# Mutating a helical minibinder against an archaeal Mut7-C protein

The target was an archaeal Mut7-C RNase domain-containing protein, possibly just one domain of it. Its binding site ran across helices, strands and loops, mixing hydrophobic side chains with charged groups and exposed backbone.

Target sequence: MRFLVDGMLGGLARWLRILGQDVRYDASTKDNELLRIAHEENMVLLTRDDELYRRAIARKIPTALVLGETEEERVAQIASTFGVDLDVNMAETRCPECGSGLKETPKSDVADAVPQASLRLYDRFWKCTKQNCGKVYWVGSHWNRIRQTLEEAKKLAS

The starting binder, 83 residues long, met this surface with two helices: QEAFKELRELAEEKEELAEQKERMEEFLRNLKRAYRRIRRALRRLERKGGGRKTRRYRFLRRQKKHAKQSIRIVERALRRQKQ

Predicted starting complex, target first:
């Protein structure tokens, strides 16, 4: 599923990328440009703005009005509406910051980008494939918080 | 040459409108599936003691209302395209 996310929903964009979705997000994109991009690129528009939502529907653009007040509520709504799997698969996860693919990368190739404590504790690392991003990720203590939030989202969606 | 160009442009516009309609019809099918799932989840909670007082129940009620409204809006938009 390809999503275009309103500038007020950066957190949701990151969550959907973690869940393997192709997500476009730019906080500075204006409403008319959002409508144009969603139409031309066949993306589902996600917004909290009721007026933008109604304009999108009138233009035959699939869109959702995001209702949740918490990240788990927002993720649960989108997952249930569009059939997004709430389990994380690292082979399908996208970079939360830029949306590009991740590639599992040997520890020796990312050692200069990872804190020494994490290099000692963890063996598996994933690097963003976009050259000017290159962020490195691993399943550490932050991951447990991600998993807990997704478990809450599953409870809300079921 | 001008007449042929105008006919081509009209044919391309028709094809674009048909593609837009098909995307909206698929979106409508997805909304209806989500609406049915939400209704089932709400009925399950309604059968449990205290289920109507949960945060999950209140959230699902809001989703149901919005999904029903969205279905109506999308159906109206699709009806206007048939003209």
């Amino acid at each position: 599923m390809r999503f275009l996310v309103d500038g007020m929903l950066g957190g949701l964009a990151r969550w959907l990328r973690i869940l393997g979705q192709d997500v476009r997000y730019d906080a500075s994109t204006k409403d008319n440009e959002l409508l144009r991009i969603a139409h031309e690129e066949n993306m589902v528009l996600l917004t909290r703005d009721d007026e933008l939502y109604r304009r999108a529907i009138a233009r035959k653009i699939p869109t959702a009005l995001v209702l949740g007040e918490t990240e788990e509520e927002r993720v649960a709504q989108i997952a249930s509406t569009f059939g997004v799997d709430l389990d994380v698969n690292m082979a399908e996860t996208r970079c939360p910051e830029c949306g590009s693919g991740l590639k599992e990368t040997p520890k020796s190739d990312v050692a200069d980008a990872v804190p020494q404590a994490s290099l000692r504790l963890y063996d598996r690392f994933w690097k963003c494939t976009k050259q000017n991003c290159g962020k490195v990720y691993w399943v550490g203590s932050h991951w447990n918080r991600i998993r807990q939030t997704l478990e809450e989202a599953k409870k809300l969606a079921s | 040459q001008e007449a042929f160009k105008e006919l081509r442009e009209l044919a391309e516009e028709k094809e674009e409108l048909a593609e837009q309609k098909e995307r909206m019809e698929e979106f409508l099918r997805n909304l209806k599936r989500a609406y049915r799932r939400i209704r089932r989840a709400l009925r399950r909670l309604e059968r449990k003691g205290g289920g109507r007082k949960t945060r999950r129940y209140r959230f699902l009620r809001r989703q149901k209302k919005h999904a029903k409204q969205s279905i109506r809006i999308v159906e109206r938009a699709l009806r206007r395209q048939k003209q």

All structures and effects on binding below came from structure prediction, so they are presumably sensible guesses, but none was measured. Each design was compared with the reference, meaning the best design up to that point.

## 1. F27I

With F27I in helix 1, the binder was predicted to bind far worse. Phe27 had rested against target Ile57, Pro62, Thr63 and Phe82, whereas the mutant could not be placed with confidence. Isoleucine is also hydrophobic, so this patch probably needed the reach or flat face of a ring.

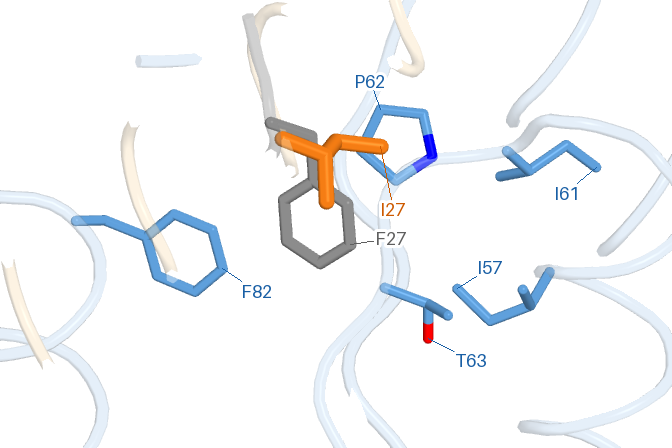
F27I laid onto the earlier pose, with the old side chain gray, the new one orange, and target Ile57, Ile61, Pro62, Thr63 and Phe82 blue. In every panel, a dashed line is a polar contact in that particular model; the discussion ignores those that don't recur across predictions.

## 2. R62A

R62A in helix 2 left predicted binding about the same and was not kept. Arg62 had hydrogen-bonded to the backbone of target Leu67, which alanine only grazed. That bond apparently contributed little, perhaps because water could replace it.

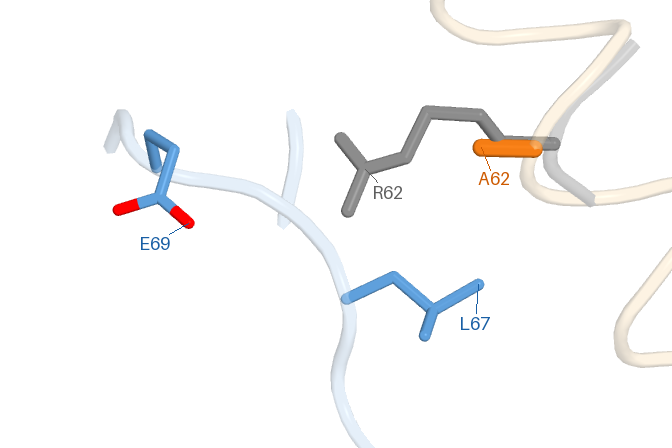
R62A beside target Leu67 and Glu69.

## 3. A41Y

The helix 1 mutation A41Y was predicted to bind worse. Ala41 had only brushed target Ser158, and with tyrosine there was no reliable binding mode. The ring may have been too bulky, although the contacts did not establish a clash.

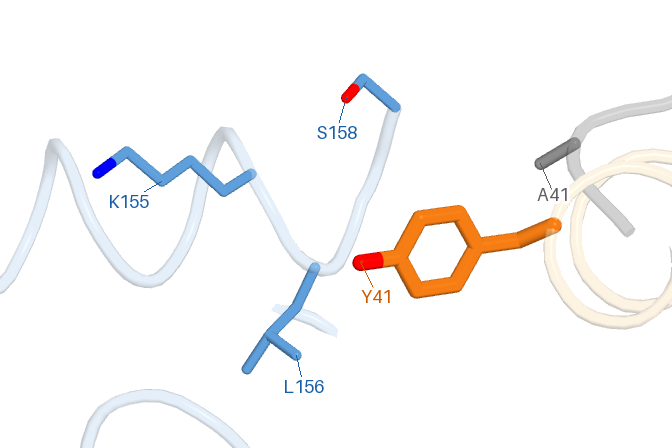
A41Y near target Lys155, Leu156 and Ser158.

## 4. R37Y

The design carrying R37Y in helix 1 was predicted to bind about as well as the reference, which stayed in place. Arginine's hydrogen bond to the backbone of target Ser80 gave way to tyrosine packing against target Ser158. Elsewhere, binder Arg55 reached target Leu156 and binder Arg62 formed a salt bridge with target Glu73. These gains may have offset the lost bond.

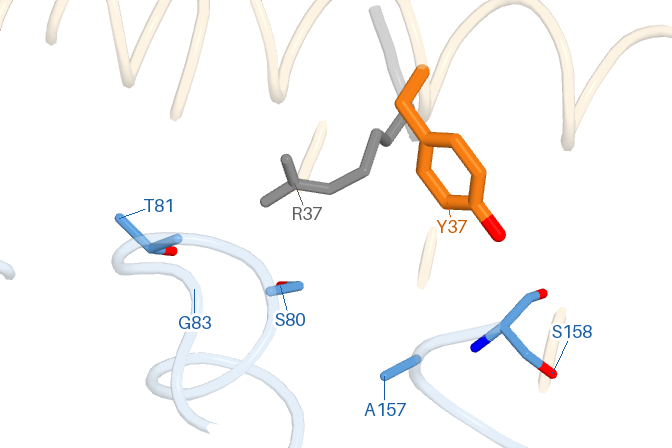
R37Y with target Ser80, Thr81, Ala157 and Ser158.

## 5. S70T

S70T in helix 2 was predicted to bind far better and became the reference. Ser70 had hydrogen-bonded to target Tyr53; threonine kept that bond and also packed against the tyrosine. Its extra methyl group plausibly improved the fit without sacrificing the hydroxyl.

Farther away, binder Gln20 gained a hydrogen bond to the backbone of target Arg59, and binder Arg55 settled against target Glu72 and Leu156. Part of the benefit may therefore have come from better seating of the whole binder.

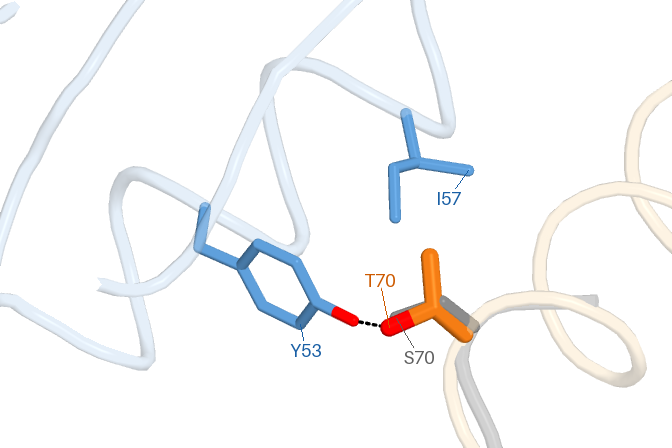
S70T next to target Tyr53 and Ile57.

## 6. R56K

Predicted binding got worse with R56K in helix 2. Arg56 had hydrogen-bonded to the backbone of target Lys155 and Ser158 while lying against Leu156. Lysine retained the Leu156 and Ser158 contacts and added a bond to the Ser158 side chain, but lost Lys155. Since the charge was unchanged, arginine's broad guanidinium group probably bridged this stretch of backbone better than an amine could.

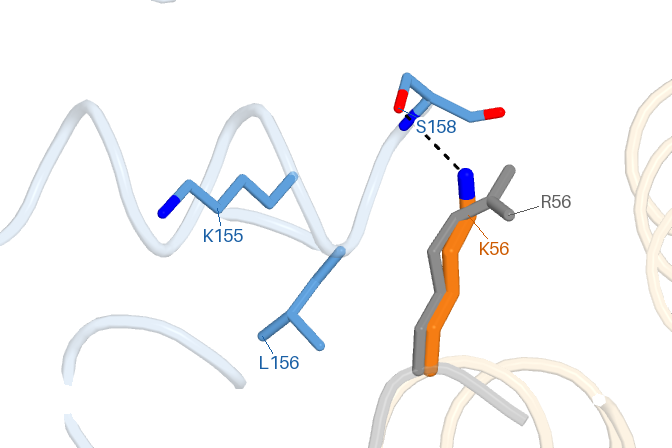
R56K alongside target Lys155, Leu156 and Ser158.

## 7. R37N

R37N in helix 1 gave a design predicted to bind far worse. The hydrogen bond to the backbone of target Ser80 disappeared, and asparagine found no lasting contact in return. Tyrosine had been tolerated here, albeit before S70T, so the position may have needed a side chain long enough to reach the target more than it needed a positive charge.

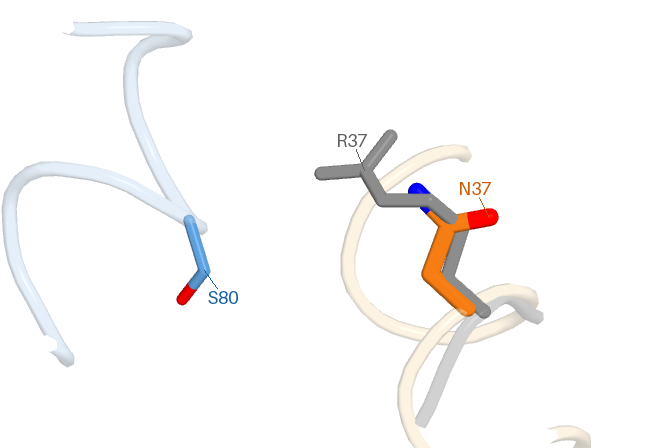
R37N shown with target Ser80.

## 8. M24F

With M24F in helix 1, the binder was predicted to bind better, and this mutation joined S70T in the reference. Met24 had touched target Lys60 and Ile61, while phenylalanine also covered Ile57 and Pro62. A broad, rigid ring likely suited this nonpolar surface, to which a lysine's carbon chain can contribute. Meanwhile, binder Gln20 gained packing against target His39, and binder Arg62 lost its bond to the backbone of target Leu67.

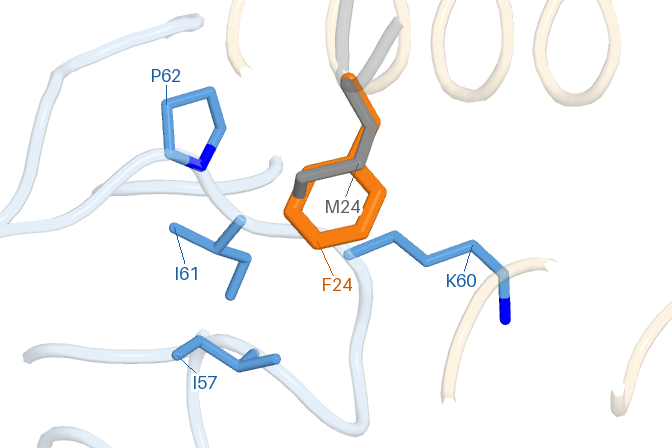
M24F with target Ile57, Lys60, Ile61 and Pro62.

## 9. L60N

The L60N design, mutated in helix 2, was predicted to bind far worse. Leu60 had made only glancing contact with target Leu156, yet the mutant had no dependable pose. So light a contact did not explain the loss. Leucine may have supported the binder's own fold, which polar asparagine, a poor helix former, would do less well.

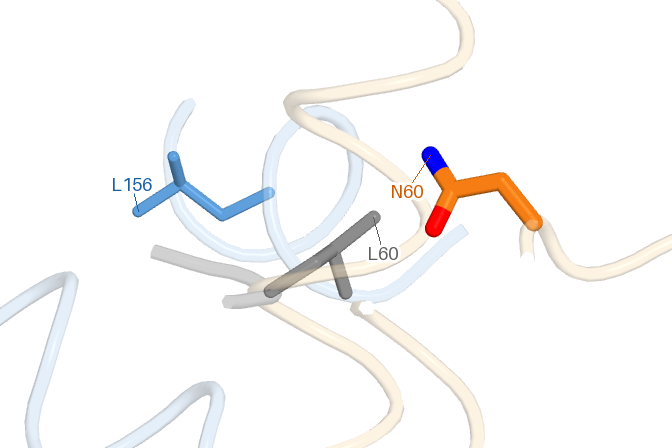
L60N laid onto the earlier pose, near target Leu156.

## 10. K21E

Reversing a helix 1 charge with K21E made no real difference to predicted binding, so the reference stood. Lys21 had lacked a stable contact, whereas glutamate formed a salt bridge with target Lys60. Surface ion pairs often barely repay the cost of shedding water, which may have been the case here.

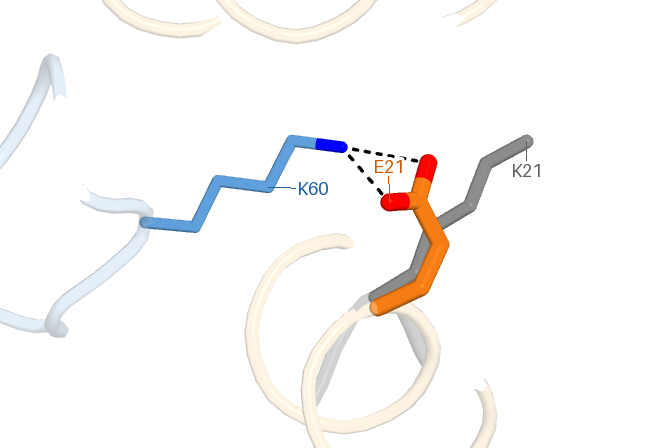
K21E beside target Lys60.

## 11. E22R

E22R, also in helix 1, was predicted to bind much like the reference and was set aside. Neither glutamate nor arginine engaged the target consistently, suggesting that this position lay outside the interface.

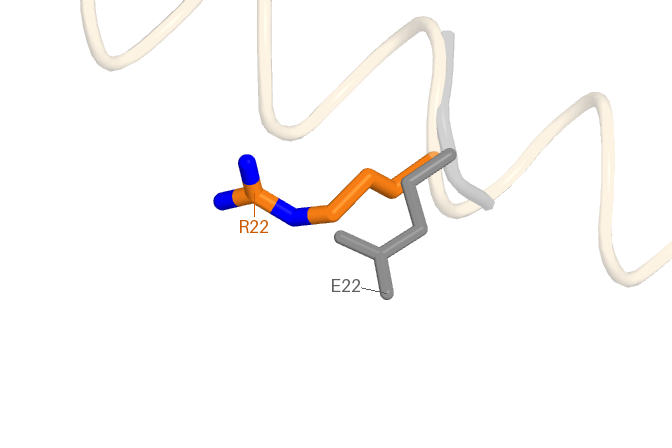
E22R, with no target residue close enough to be drawn.

## 12. F27V

For F27V in helix 1, the prediction was far worse binding. In the reference, Phe27 lay against target Pro62, Thr63 and Phe82; with valine, the binder's placement became uncertain. As with isoleucine, a smaller, beta-branched side chain seemed unable to stand in for the ring.

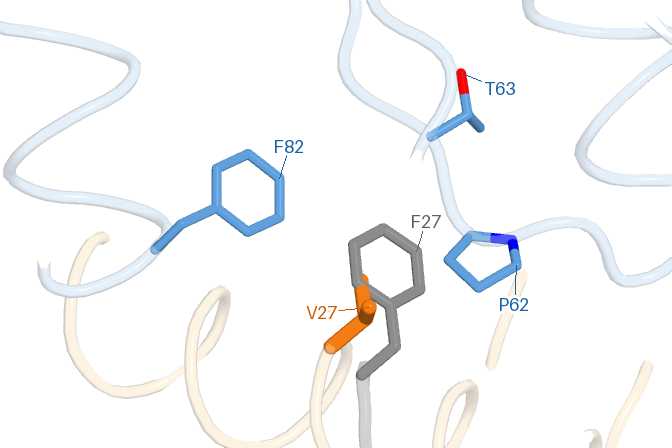
F27V near target Pro62, Thr63 and Phe82.

## 13. R47A

Predicted binding was essentially unchanged by R47A in helix 1, and the mutation was not carried forward. Arg47 had no persistent partner on the target and neither did alanine, so the long side chain appeared dispensable.

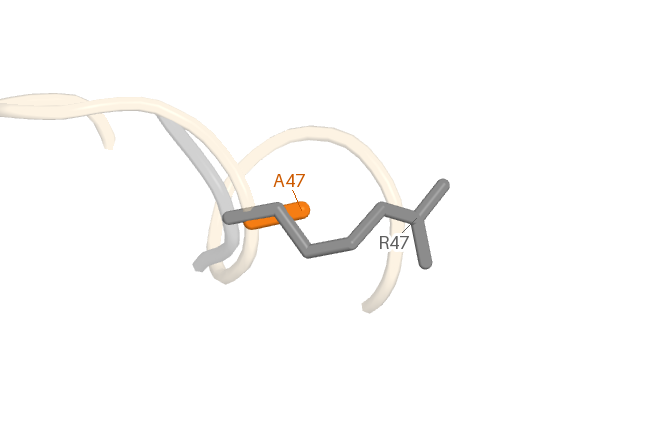
R47A, with no target residue near enough to show.

## 14. Q63E

The helix 2 mutation Q63E was predicted to bind neither better nor worse, leaving the reference as it was. Both side chains leaned on target Gln77. They are nearly identical in shape, and this contact seemed indifferent to the added charge.

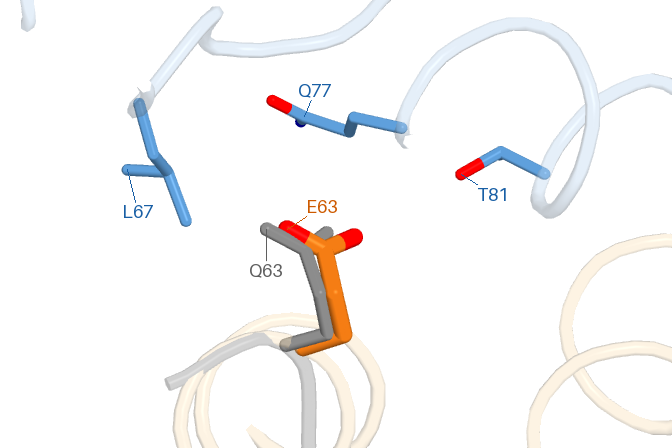
Q63E among target Leu67, Gln77 and Thr81.

## 15. F24G

F24G removed a helix 1 side chain, and the design was predicted to bind worse. Phenylalanine's packing across target Ile57, Lys60, Ile61 and Pro62 shrank to a faint touch on Lys60. Target His39 lost its hydrogen bond with binder Gln20 and gained one with binder Glu16, while binder Arg62 regained its bond to the backbone of target Leu67. Those bonds apparently could not replace the ring, and glycine may also have loosened the helix.

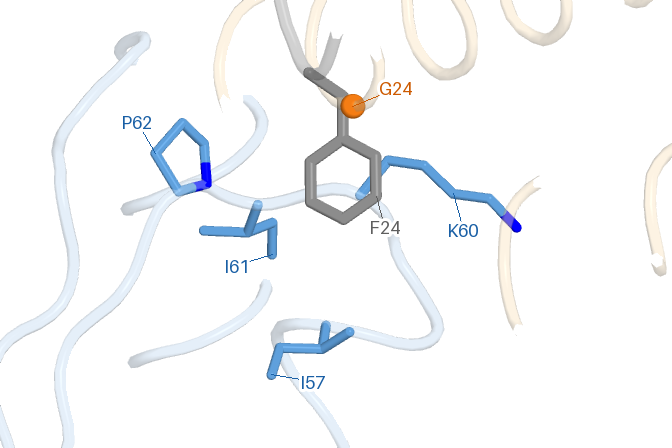
F24G with target Ile57, Lys60, Ile61 and Pro62.

## 16. H66Y

H66Y in helix 2 came out about level in predicted binding and was not adopted. Like histidine, tyrosine sat against target Tyr53, Leu65 and Leu67, and it added a hydrogen bond to the Leu65 backbone. Either ring seemed adequate, with no clear return on the extra bond.

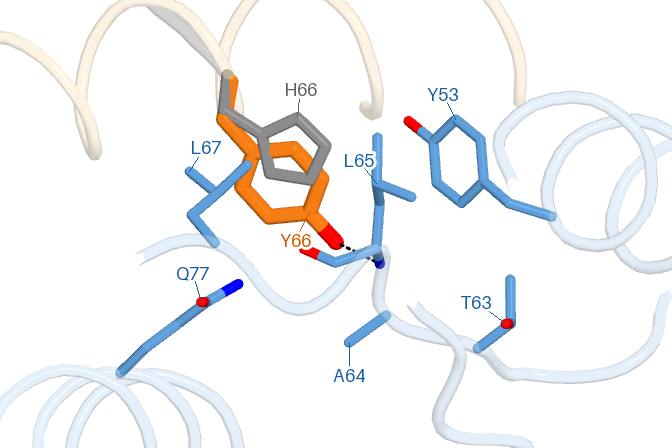
H66Y with nearby target residues, including Tyr53, Leu65 and Leu67.

## 17. Q81N

With Q81N near the end of helix 2, the binder was predicted to bind about equally well, and the reference kept glutamine. Both amides rested on target Lys60, so this contact appeared to tolerate a slightly shorter side chain.

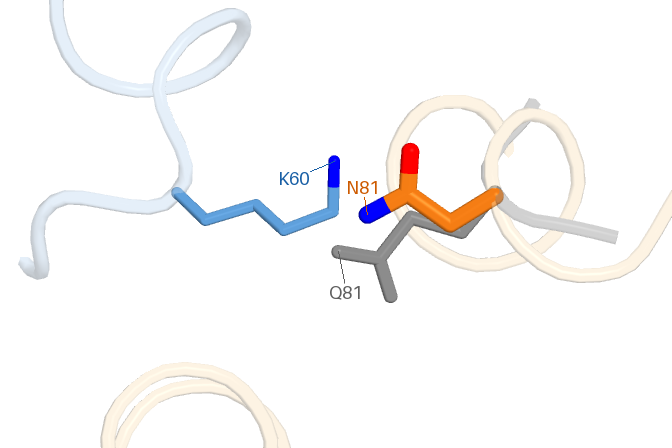
Q81N next to target Lys60.

## 18. F27Y

The F27Y design, mutated in helix 1, was predicted to bind on a par with the reference and did not replace it. Tyrosine preserved the packing against target Pro62, Thr63 and Phe82 and added a hydrogen bond to the Thr63 backbone. Set beside isoleucine and valine, this pointed to the aromatic ring as the important feature.

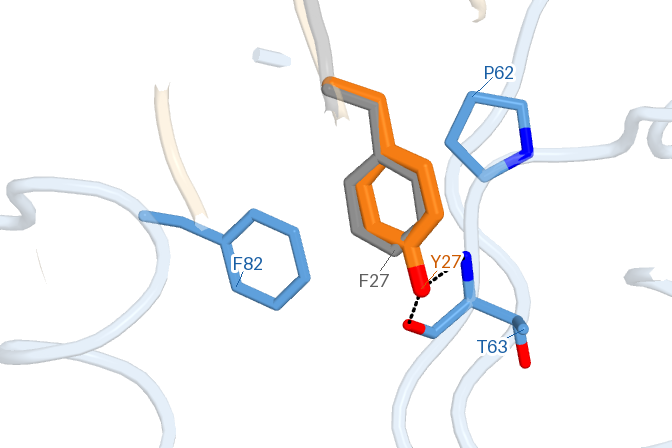
F27Y beside target Pro62, Thr63 and Phe82.

## The final design and what the predictions favored

The best design combined S70T and M24F. It was predicted to bind far better than the starting binder, with a confidently modelled interface.

Final sequence: QEAFKELRELAEEKEELAEQKERFEEFLRNLKRAYRRIRRALRRLERKGGGRKTRRYRFLRRQKKHAKQTIRIVERALRRQKQ

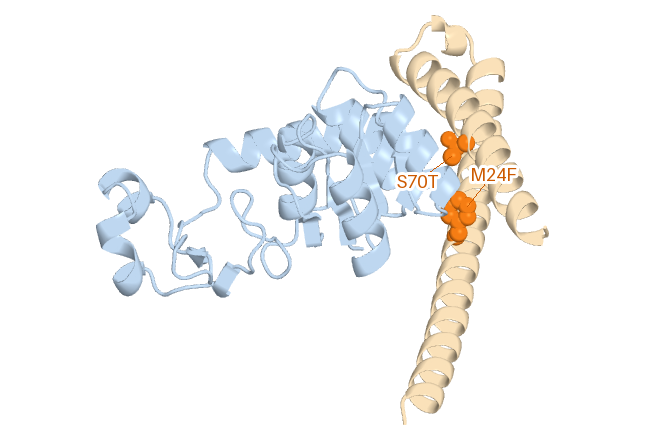
The final complex, with the target pale blue, the binder pale orange, and the M24F and S70T side chains as orange spheres.

On binder helix 1, the predictions favored aromatic rings: phenylalanine at 24 over target Ile57, Lys60, Ile61 and Pro62, and phenylalanine or tyrosine at 27 against target Pro62, Thr63 and Phe82. Position 37 seemed to need reach, which arginine or tyrosine supplied.

On helix 2, they favored threonine at 70 to both bond and pack with target Tyr53, arginine at 56 for the backbone of target Lys155 and Ser158, and leucine at 60. Histidine or tyrosine served at 66. Binder Arg55 paired with target Glu72 and Glu73, binder Phe59 packed nearby, and binder Ile73, Val74 and Ala77 covered target Ile57, though none of these was tested by mutation.

The predictions argued against small branched residues at binder position 27, glycine at 24, asparagine at 37 or 60, lysine at 56 and a bulky ring at 41. Charge changes at 21, 22, 47, 62 and 63 mattered little, and an extra hydrogen bond or salt bridge alone brought no clear benefit. The predicted gains came from side chains that kept their existing contacts and added nonpolar packing.